# Changing a nanobody against the HigA antidote protein

The target is a bacterial addiction module antidote protein of the HigA family.

Target sequence: MKILTKDKEFYKAPPIYELKRPPIHPGEILLEEFLKPLNISQTELAKDLGVSFRTINEIVNQRRRISPEMAIRLAQRFGTTPEFWLNGQNRYDLWKAYKKLKKTF

Starting nanobody, numbered sequentially along the chain: QVQLQESGGGLVQAGGSLRLSCAASAADLSRYFVGWYRQAPGKERAAAAAATPRGETGAADSVKGRFTISRDNAKNTVYLQMNSLKPEDTAVYYCAALGVSGGYFKYWGQGTQVTVSS

Nothing here is measured in a lab: every structure is computed, and every effect is judged from the predicted interface.

## Y104→P

What happens when CDR3's Y104 becomes proline? The change is predicted to improve binding and is carried forward. Tyrosine touches the target's L4, I24, P26, I29, F84 and G88 and hydrogen-bonds to F84's backbone, while proline keeps only I29 and F84. The pose shifts, however, and binder V100 gains a backbone hydrogen bond with target T81. The stiffer loop may simply sit better.

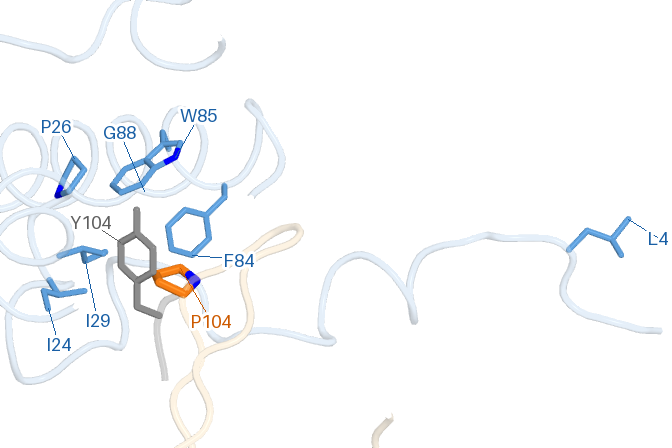
Y104→P near target I24, I29 and F84, with the old side chain gray, the new one orange and the target's residues blue. Each close-up shows one of several predicted models, with close polar atoms joined by dashes; the discussion ignores those that don't recur across predictions.

## R54→N

Does CDR2 need its arginine at 54? With asparagine, the predicted effect is neutral, so the best design so far stands. The hydrogen bond to the backbone of target Q76 disappears, while contact with G79 remains. That bond seems dispensable.

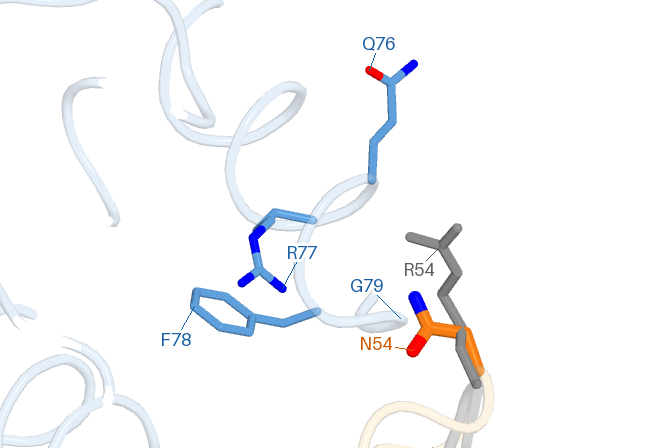
R54→N beside target Q76 and G79.

## T52→V

Can valine stand in for the similarly shaped T52 of CDR2? It is expected to reduce affinity and is dropped. Both residues rest against target L38, so the contacts leave this unexplained. Threonine's hydroxyl may help shape the loop.

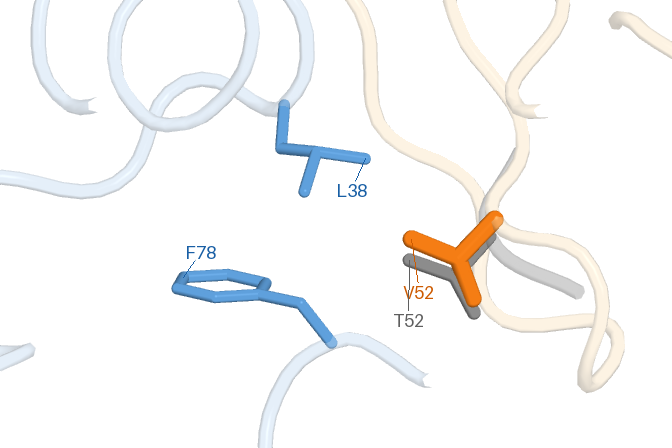
T52→V with target L38 and F78.

## P53→I

What about isoleucine for P53, next along CDR2? No real change in binding is predicted, and proline stays. Proline only grazes the target's F78 and G79, and isoleucine grazes just G79, so little seems to be at stake.

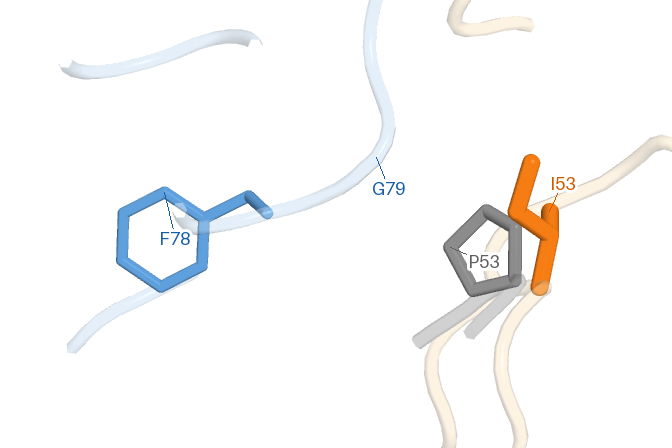
P53→I near target F78 and G79.

## V100→D

How does a negative charge fare at CDR3's V100? The predicted effect is negative, and valine is kept. Valine lies against target T80 and pairs backbone to backbone with T81. Aspartate still hydrogen-bonds to T81 and touches F84, but loses both the backbone pairing and T80. A charge beside an aromatic ring may also be poor compensation for the water it sheds.

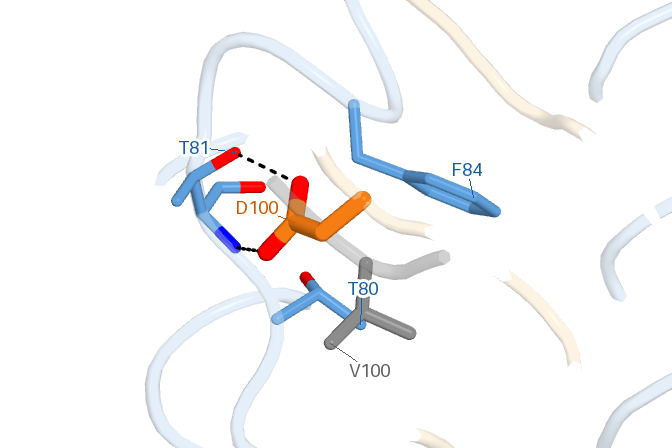
V100→D with target T80, T81 and F84, the old binder laid onto the new pose.

## P53→L

Is leucine any different at position 53? Expected affinity is about the same, and the change is set aside. Like isoleucine, leucine merely brushes target G79, which suggests a tolerant position at the rim.

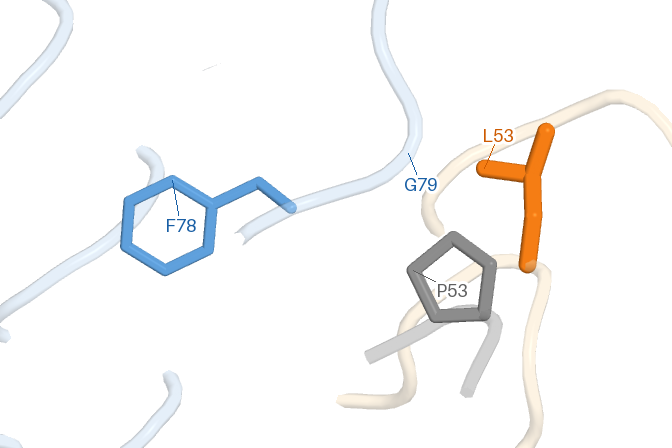
P53→L near target F78 and G79.

## L98→Y

What does a larger, aromatic residue do at CDR3's L98? Its predicted effect is neutral, so leucine remains. Leucine touches target F34, whereas tyrosine also reaches I29, E33 and F84. There is apparently room for the ring, but a wider footprint need not make a better interface.

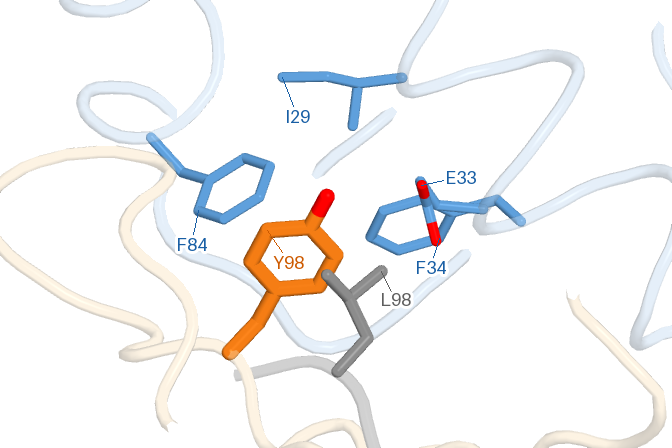
L98→Y among target I29, E33, F34 and F84.

## K106→R

Are lysine and arginine interchangeable at 106 in CDR3? Arginine is predicted to impair binding and is discarded. Each lies against target E33 and forms a salt bridge with it, so the contacts offer no clear cause. The broader head of arginine may fit less comfortably.

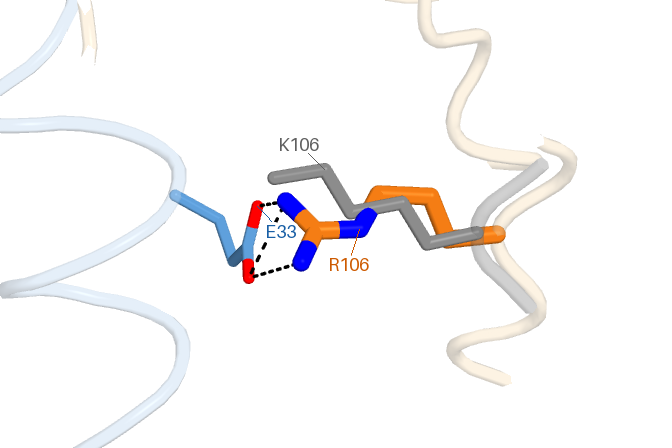
K106→R facing target E33.

## A50→F

What follows if CDR2's A50 grows into phenylalanine? The predicted effect is strongly negative, and alanine stays. Either side chain meets target P37, but with the ring present, binder A59 and D61 lose their hydrogen bonds to target N39. The extra bulk probably props this edge of the interface open.

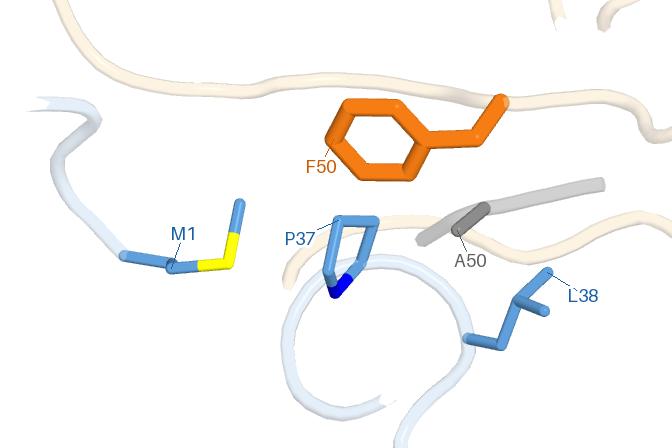
A50→F with target P37 and L38.

## F33→S

And if CDR1's F33 shrinks to serine? This step is expected to reduce affinity and is not kept. The ring nestles against the target's F34, P37 and L38, whereas serine scarcely reaches F34. Binder A59 also trades its hydrogen bond with target N39 for one with P37. A small polar group likely leaves the hydrophobic patch poorly covered.

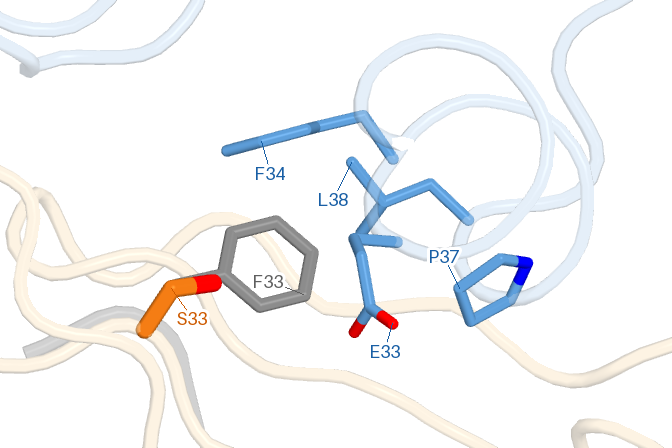
F33→S with target E33, F34, P37 and L38.

## G103→D

What does aspartate do in place of CDR3's G103? It is expected to enhance affinity, and joins P104 in the best design so far. Glycine only skims target F84, while aspartate lightly touches A13, F84, N87 and R91. Such faint contacts hardly explain the gain. Attraction to the positive R91 may contribute, as may the loss of glycine's flexibility.

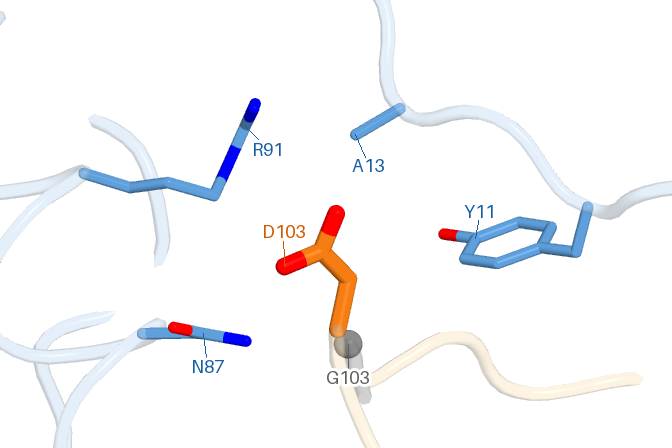
G103→D near target Y11, A13, N87 and R91.

## R54→F

How does phenylalanine compare with arginine at CDR2's position 54? It is predicted to impair binding severely, and arginine is retained. Arginine hydrogen-bonds to the backbone of target Q76 and touches G79, but the variant cannot be placed reliably, so its contacts are unknown. Since asparagine loses that bond harmlessly, the likelier problem is a bulky nonpolar ring at a site suited to polar groups.

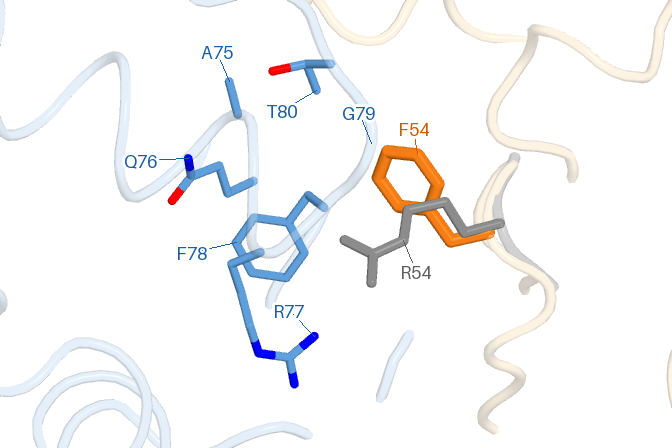
R54→F near target Q76, R77 and G79, the variant laid onto the earlier design's pose.

## P104→Y

With D103 in place, what happens when position 104 returns to tyrosine? The predicted effect is positive, and the change is adopted. Proline touches the target's I29 and F84; tyrosine adds I24 and E33, hydrogen-bonding to the latter. Binder D103 now also pairs its backbone with target Y11.

Proline is favored beside G103, yet tyrosine is favored beside D103. A plausible reading is that aspartate steadies the loop in a shape that lets the ring sit well.

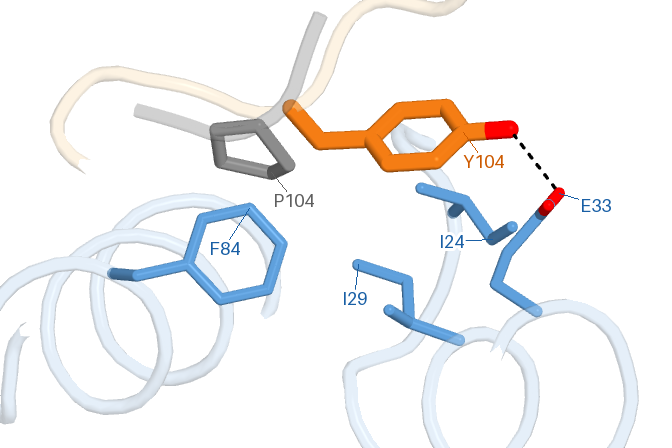
P104→Y among target I24, I29, E33 and F84.

## L98→M

Can methionine do the work of CDR3's L98? Binding is predicted to be essentially unchanged, and leucine stays. Both lie against the target's E33 and F34. Together with the tyrosine result, this suggests that several sizeable, mostly nonpolar side chains will serve.

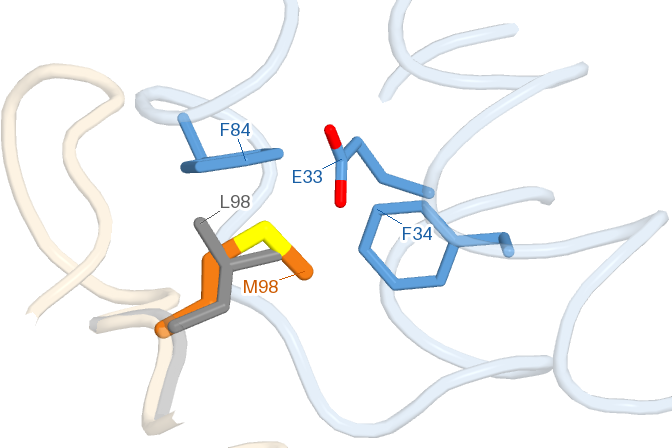
L98→M with target E33, F34 and F84.

## F33→R

What if CDR1's F33 becomes arginine? A large reduction in affinity is expected, so phenylalanine is kept. Arginine forms a salt bridge with target E33 and a hydrogen bond to its backbone, and still touches F34, but gives up P37 and L38. The pose shifts, breaking the bonds from binder A59 to target N39 and from binder D103 to target Y11. As with serine, lost hydrophobic cover is the likely cost, and a new ion pair does not repay it.

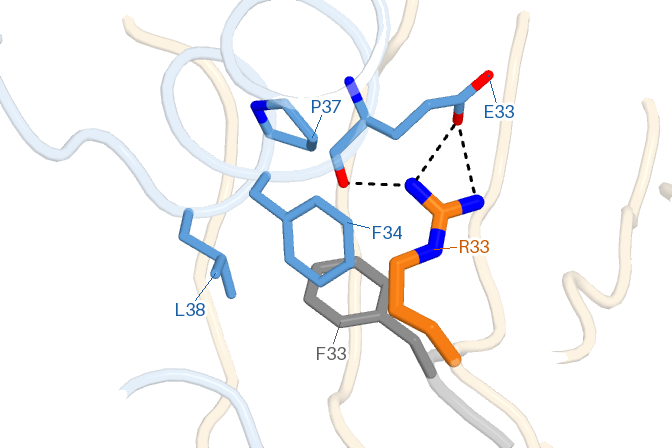
F33→R with target E33, F34, P37 and L38.

## G99→F

What does a ring do at CDR3's G99? The predicted effect is neutral, and glycine remains. Glycine just brushes target F84, while phenylalanine settles against Y11. Meanwhile binder D103 loses its hold on the target's Y11 and K12, and binder F105 picks up K12 and A13. The gains and losses may roughly cancel.

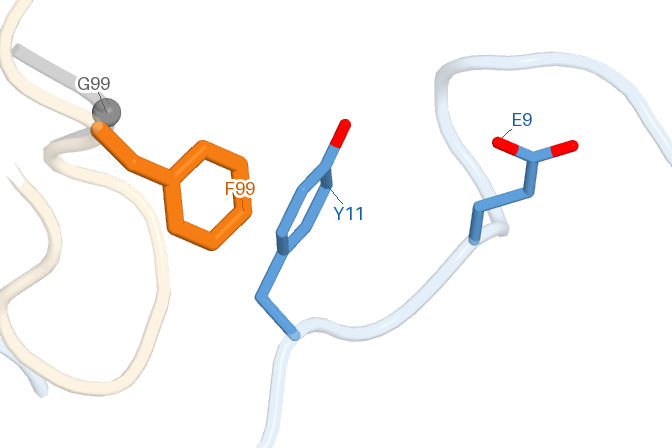
G99→F near target E9 and Y11.

## R31→I

Does it matter if CDR1's R31 becomes isoleucine? Affinity is expected to hold about level, and the change is not adopted. Arginine makes only glancing contact with the target's E9 and F10, and isoleucine makes no lasting contact. The nearby opposite charge evidently counts for little.

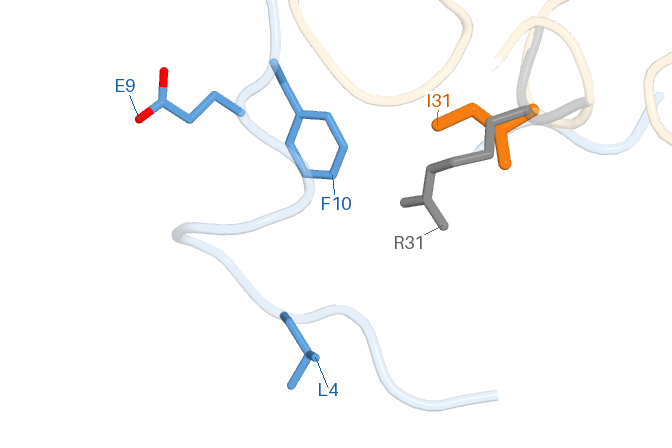
R31→I near target E9 and F10.

## P53→I

How does isoleucine at 53 fare now that CDR3 carries D103 and Y104? Its predicted effect is again neutral, so proline stays. Isoleucine sits more firmly against target G79, where proline only grazes F78 and G79, but the closer touch brings no evident benefit.

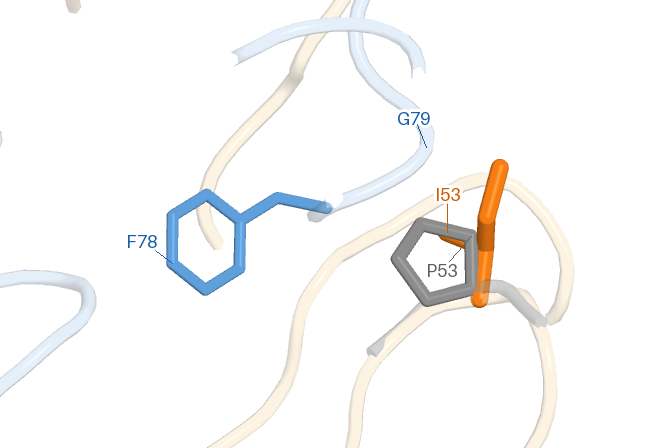
P53→I beside target F78 and G79.

## The resulting design

The best design overall comes from the P104→Y step: QVQLQESGGGLVQAGGSLRLSCAASAADLSRYFVGWYRQAPGKERAAAAAATPRGETGAADSVKGRFTISRDNAKNTVYLQMNSLKPEDTAVYYCAALGVSGDYFKYWGQGTQVTVSS

With tyrosine restored, it differs from the start only by G103→D, yet it is predicted to bind far better, with a confidently modelled interface. In this complex, D103 lies along the target's Y11, K12 and A13. It hydrogen-bonds to N87 and to the backbones of Y11 and A13.

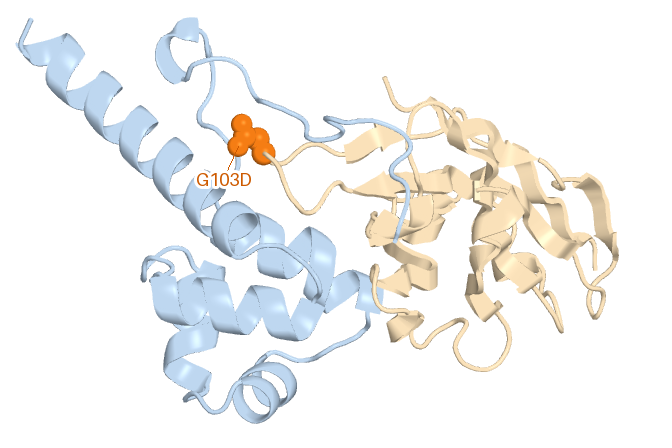
The whole final complex, with the target pale blue, the binder pale orange and the side chain that differs from the start as orange spheres.

## What this target wants from a binder

The predictions favor hydrophobic cover for the target's F34, P37 and L38, supplied by a phenylalanine at binder position 33. Beside it, a small residue at 50 leaves binder A59 and D61 able to reach target N39. CDR2 does better with threonine than valine at 52, and with a polar residue at 54. Its E56 forms a salt bridge with target R77, though no step tests this.

In CDR3, the favored pairing is aspartate at 103 with tyrosine at 104, whose ring covers the target's I24, I29 and F84. Valine suits position 100, beside target T80 and T81, and lysine suits 106, opposite target E33. Binder positions 31, 53, 98 and 99 tolerate the replacements tried without gaining from them.

The predictions argue against aromatic bulk at 50 or 54, serine or arginine at 33, aspartate at 100 and arginine at 106. They also favor judging neighboring loop residues together, since the preferred side chain at 104 depends on what sits at 103.